# Substitutions in a minibinder against an IrrE N-terminal-like domain-containing protein

The binder covered a surface of the target, an IrrE N-terminal-like domain-containing protein, where helices met β-strands. This patch offered a leucine and a tryptophan for nonpolar packing, along with several acidic side chains. All structures and binding changes described here were predicted by computation, not observed in experiments.

Target sequence: MKGLSHLEEEVKKIYTKINMLTPEAIDMELMAASLKIWLHFERRPSFVFCVNDSYSMVIDKRLNKKQQWEEFGHELCHVIKHYGNQFDMHELFRELQEYQANSFMYHFCVPSFMLQKLNLPSLQSEAIKLIGDTFNVTYSFAAARLEMFRRKSFAFALYENTLKHIN

Starting binder, 75 residues: SKKEIKEILQIMLKLVQKYKKMLKRLQKRFKKDPTLKKDHGKVVDEQMKKAEKMEKKLKKLIKKVDKGGDFDDIF

Two binder helices lay over target Leu30 and Trp38, and the first formed salt bridges to target Asp27, Glu29 and Glu42. Each mutant was built from and compared with the reference, meaning the best design up to that point.

## Leu15Phe

Binder Leu15, in the first helix, packed against target His40 and Glu42. The Leu15Phe mutant was predicted to perform on par with the reference and was not kept. Phenylalanine met the same partners, apparently gaining little from its ring, while binder Met54 lost contact with target Trp38.

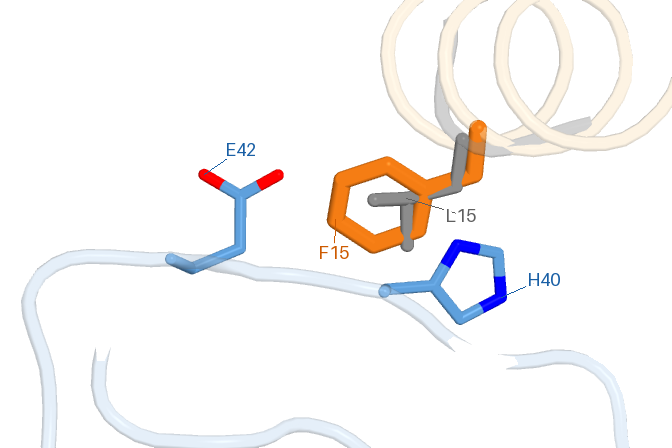
Leu15Phe beside target His40 and Glu42, with the old side chain gray, the new one orange and target residues blue. The close-ups each come from a single predicted structure, whose polar contacts are dashed; only those that persist from model to model count as bonds in the text.

## Gln10Ile, Met22Val and His40Tyr

In the binder's first helix, Gln10 had no steady partner and Met22 touched target Glu29 and Leu39. Its second-helix His40 packed against target Ile18 and Leu30 and hydrogen-bonded to Ser34. With all three substituted, the modelled complex was less stable, so the reference stood.

The shorter Val22 no longer reached target Leu39. Tyr40 touched target Met20, Leu30 and Ser34 and bonded to the Ile18 backbone, but lost the Ser34 hydrogen bond. Either loss could have mattered.

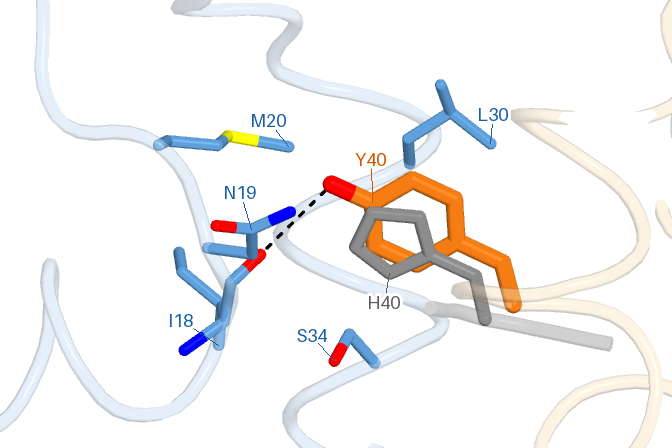
His40Tyr among target Ile18, Asn19, Met20, Leu30 and Ser34.

## Lys2Arg, Leu26Tyr and Leu61Asp

Binder Leu26, in the first helix, rested on target Leu30, whereas binder Lys2 and Leu61 made no lasting target contact. Together, these substitutions were predicted to weaken binding and were dropped. Tyr26 added packing against target Asp27 and Glu29 and a hydrogen bond to Asp27, so the contacts did not explain the decline. A charge replacing Leu61 may have unsettled the binder's own fold.

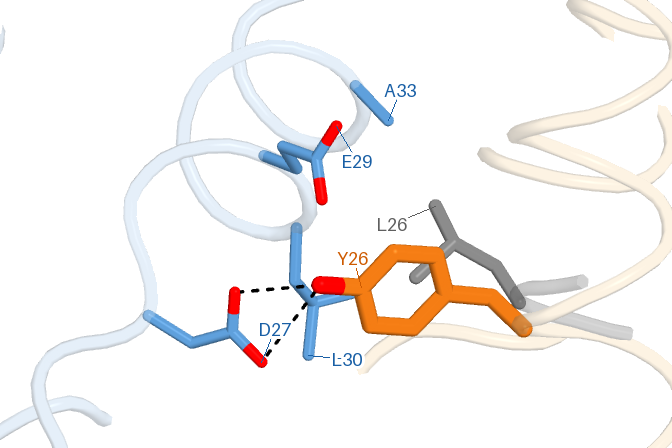
Leu26Tyr near target Asp27, Glu29, Leu30 and Ala33.

## Met54Arg

Binder Met54, in the second helix, lay against target Trp38. The Met54Arg mutant was predicted to outperform the reference and replaced it. Arginine kept Trp38, reached target Val51 and hydrogen-bonded to its backbone, while binder Val16 also met Trp38. Arginine's long stem probably preserved the packing as its polar tip found an extra partner.

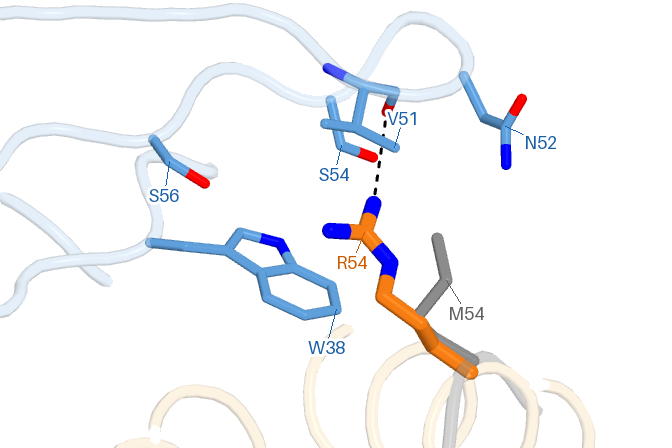
Met54Arg with target Trp38, Val51, Asn52, Ser54 and Ser56.

## Leu15Tyr

Binder Leu15 still sat against target His40 and Glu42. Once it became tyrosine, the complex was computed to be less stable, and leucine stayed. Tyr15 kept both partners and added target Phe49, and binder Gln47 and Lys50 gained contacts too, leaving the loss unexplained. Since phenylalanine had been tolerated, the hydroxyl may have been costly to bury.

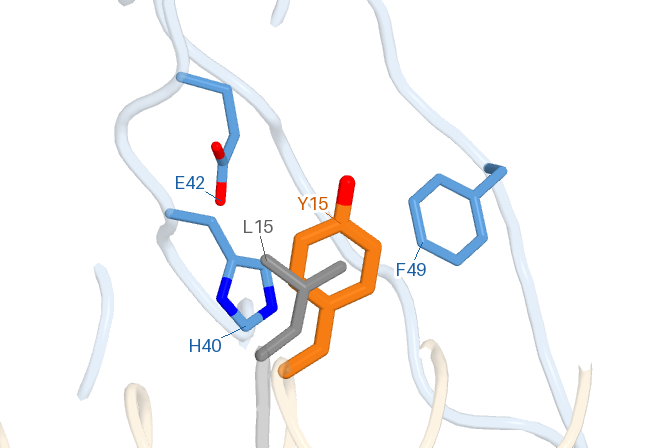
Leu15Tyr beside target His40, Glu42 and Phe49.

## His40Phe

Binder His40 packed against target Ile18 and Leu30 and hydrogen-bonded to Ser34 and the Ile18 backbone. His40Phe weakened predicted binding and was set aside. Phenylalanine touched target Met20, Leu30 and Ser34 but could not supply those hydrogen bonds, and binder Asp39 stopped packing against target Asn19. The site seemed to prefer a small, polar ring.

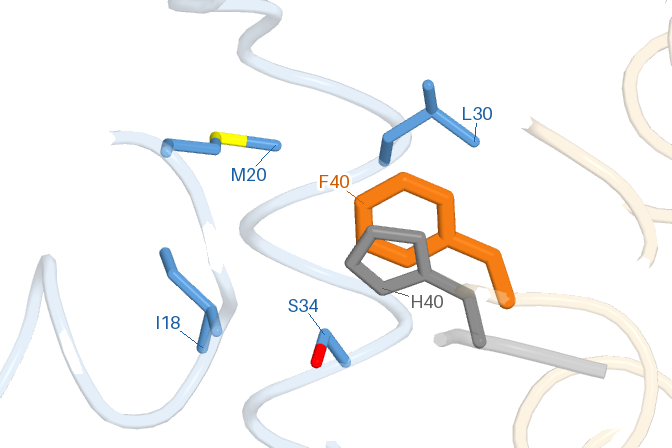
His40Phe among target Ile18, Met20, Leu30 and Ser34.

## Leu15Phe, Tyr19Asn and Val44Ile

Binder Leu15 touched target His40 and Glu42, binder Tyr19 lay on target Trp38, and binder Val44 grazed target Ala33. This mutant performed far worse than the reference in the predictions and was discarded. It could not be placed reliably on the target. Losing the Tyr19 ring was a plausible cause, as Leu15Phe alone had changed little, although Val44Ile could have contributed.

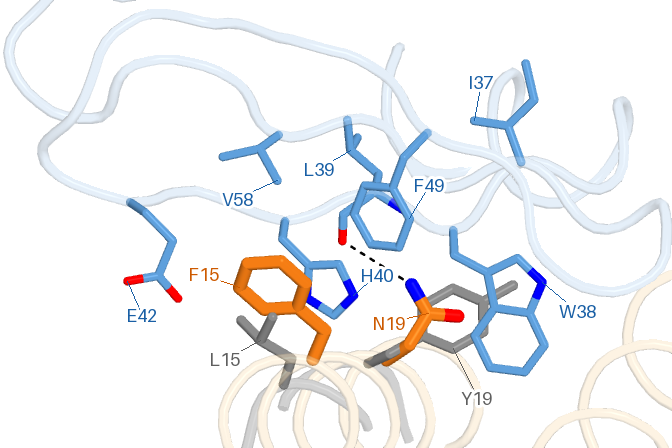
Leu15Phe and Tyr19Asn with target residues including Trp38, Leu39, His40 and Glu42.

## Lys18Tyr, Asp39Leu and His40Trp

Binder Lys18 formed a salt bridge with target Glu42, while binder Asp39 hydrogen-bonded to target Asn19, and binder His40 to target Ile18 and Ser34. With these substitutions, the complex was expected to be far less stable, and the reference remained. No dependable binding arrangement emerged. Exchanging several polar partners for bulky or nonpolar groups probably hurt, but their separate effects were unknown.

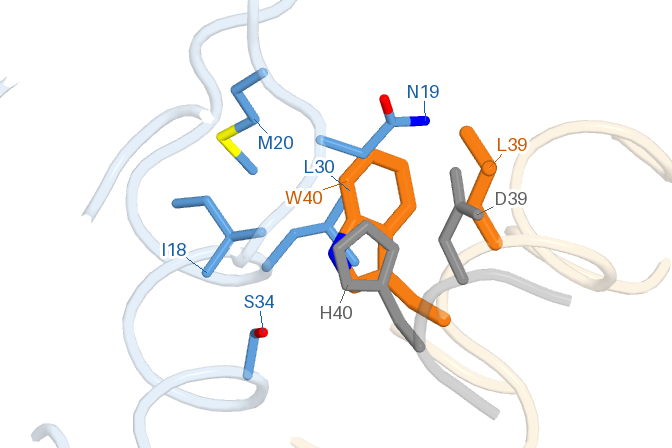
His40Trp and Asp39Leu near target Ile18, Asn19, Met20, Leu30 and Ser34.

## Leu26Tyr

Binder Leu26, which contacted target Leu30, was now changed alone. Leu26Tyr left predicted binding about as it was and was not adopted. Tyrosine again bonded to target Asp27 and packed against Asp27, Glu29 and Leu30, and binder Phe75 gained contacts with target Val51 and Asn52. This tolerance suggested that the earlier decline involved Lys2Arg or Leu61Asp.

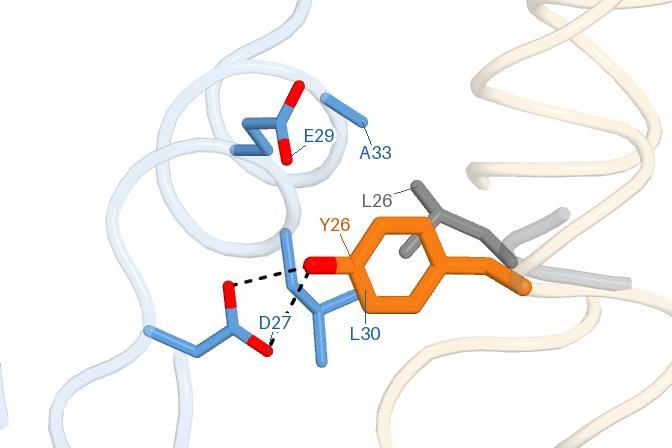
Leu26Tyr beside target Asp27, Glu29, Leu30 and Ala33.

## Tyr19Lys, Arg25Ser and Arg54Gln

Binder Tyr19 and Arg54 both leaned on target Trp38, with Arg54 also holding target Val51, and binder Arg25 paired with target Glu29. The mutant was predicted to fare far worse than the reference and was rejected. Its position on the target was too uncertain to assign contacts. Removing Tyr19 had again accompanied a large loss, which hinted at its importance without isolating it.

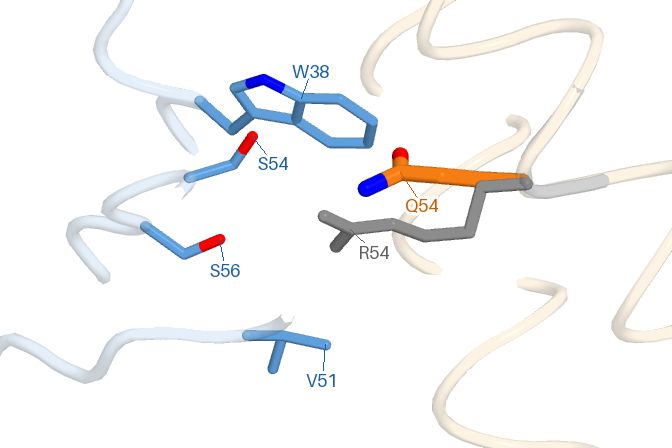
Arg54Gln, overlaid on the earlier design's pose, with target Trp38, Val51, Ser54 and Ser56.

## Lys18Asn

Binder Lys18, in the first helix, paired with target Glu42. With asparagine there, the modelled complex was about as stable as before, and the reference was unchanged. Asn18 had no steady target contact, so the salt bridge probably contributed little, as is common when water competes for exposed charges.

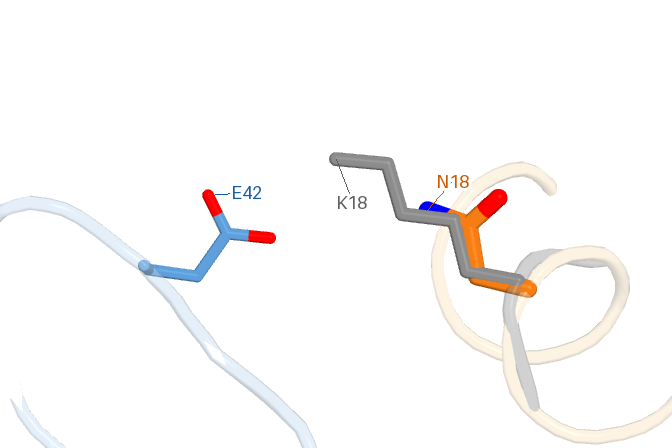
Lys18Asn and target Glu42.

## Lys50Glu

Binder Lys50, in the second helix, only brushed target Trp38. Lys50Glu was predicted to weaken binding and was not retained. Glutamate was just as peripheral, but binder Arg54 lost its packing and hydrogen bond with target Val51. The new negative charge, one helical turn away, may have drawn that arginine from the target.

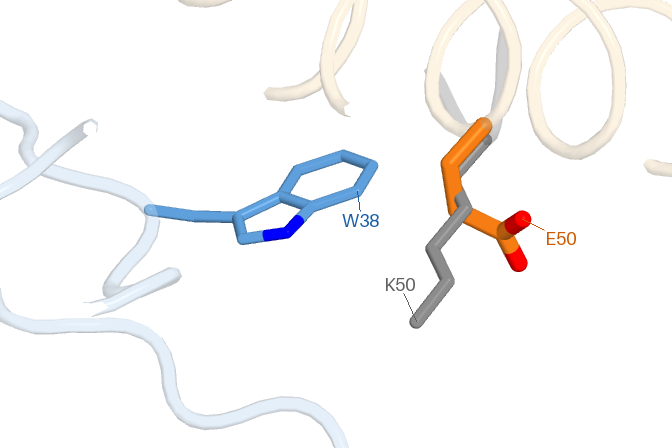
Lys50Glu beside target Trp38.

## Lys50Trp

The same lysine at the edge of target Trp38 next became tryptophan. This mutant's computed performance fell far below the reference, so lysine stayed. No trustworthy placement was available to explain why. Both results at this position were consistent with a preference for a flexible, positively charged side chain.

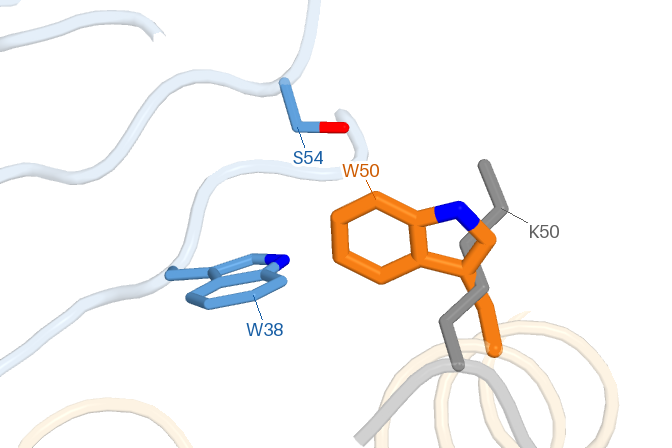
Lys50Trp near target Trp38 and Ser54.

## Met22Arg, Gln47Met and Phe75Asn

Binder Met22 touched target Glu29 and Leu39, second-helix Gln47 touched target Lys36, and the terminal Phe75 grazed target Asn52. With these substitutions, the complex was predicted to be more stable, and the mutant became the reference.

Arg22 formed a salt bridge with target Glu29 as binder Arg25 lost its own, and it also reached target Phe41 and bonded to the Leu39 backbone. Met47 spanned target Lys36 and Trp38, while Asn75 remained marginal. Either the polar contacts or methionine's nonpolar cover of Trp38 could have helped.

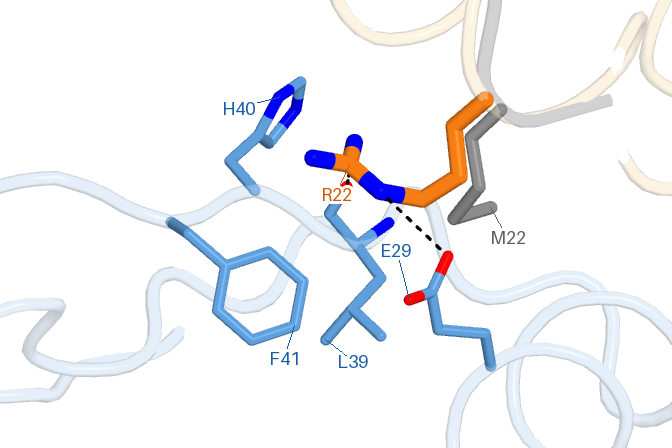
Met22Arg with target Glu29, Leu39, His40 and Phe41.

## Arg22Met, Leu26His and Arg54Met

Binder Arg22 engaged target Glu29, Leu39 and Phe41, binder Leu26 touched target Leu30, and binder Arg54 by now touched only target Trp38. Together, the substitutions strengthened predicted binding and were carried forward.

His26 kept the Leu30 packing and hydrogen-bonded to target Glu29, which also touched Met22 and regained its salt bridge with binder Arg25. Met54 stayed on target Trp38. Histidine plausibly suited this boundary between nonpolar and acidic surface, though it was never tested alone.

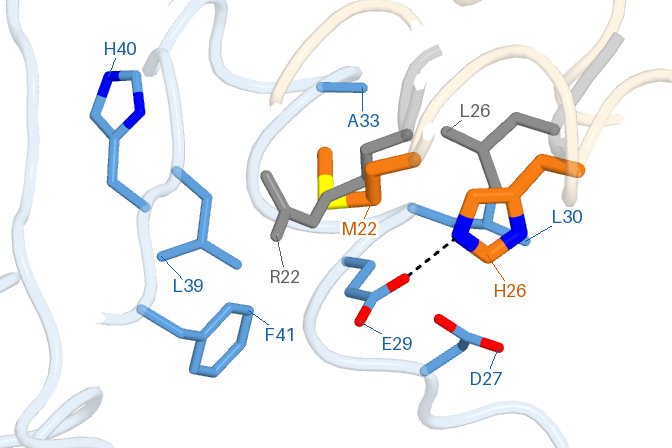
Arg22Met and Leu26His with target residues including Asp27, Glu29, Leu30 and Leu39.

## The resulting design

That last mutant was the best overall, with far better predicted binding than the start. Because positions 22 and 54 had reverted to methionine, it differed only by Leu26His, Gln47Met and Phe75Asn.

Final binder: SKKEIKEILQIMLKLVQKYKKMLKRHQKRFKKDPTLKKDHGKVVDEMMKKAEKMEKKLKKLIKKVDKGGDFDDIN

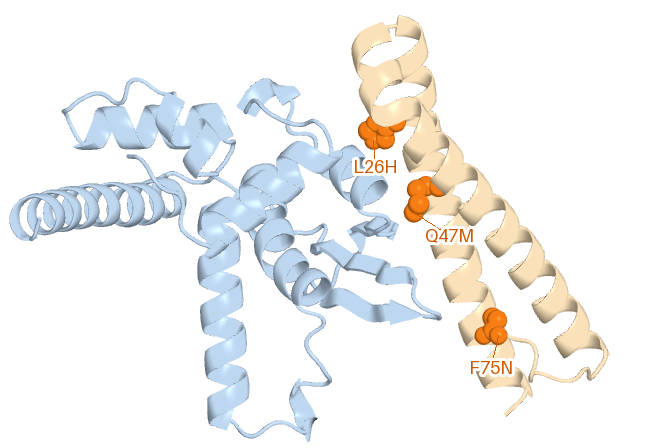
The whole final complex, with the target pale blue, the binder pale orange and side chains that differ from the start as orange spheres.

## What this target wanted from a binder

The predictions favored nonpolar cover for target Trp38, supplied by binder Val16, Tyr19, Met47, Ala51 and Met54. Target Leu30 was surrounded by binder His26, Phe30, Leu36 and His40. The neighboring acids took basic or hydrogen-bonding partners, with binder Arg25 and His26 facing target Glu29 and binder Arg29 facing target Asp27.

Histidine was favored at binder position 40, although its hydrogen bonds were absent from the final model, so size may also have mattered. Positions 22 and 54 accepted long, flexible methionine or arginine depending on context, position 15 accepted leucine or phenylalanine, and the Lys18 salt bridge appeared dispensable.

The predictions disfavored tyrosine at binder position 15, larger rings at 40, glutamate or tryptophan at 50, and combinations that removed Tyr19. Additional contacts alone did not guarantee better predicted binding.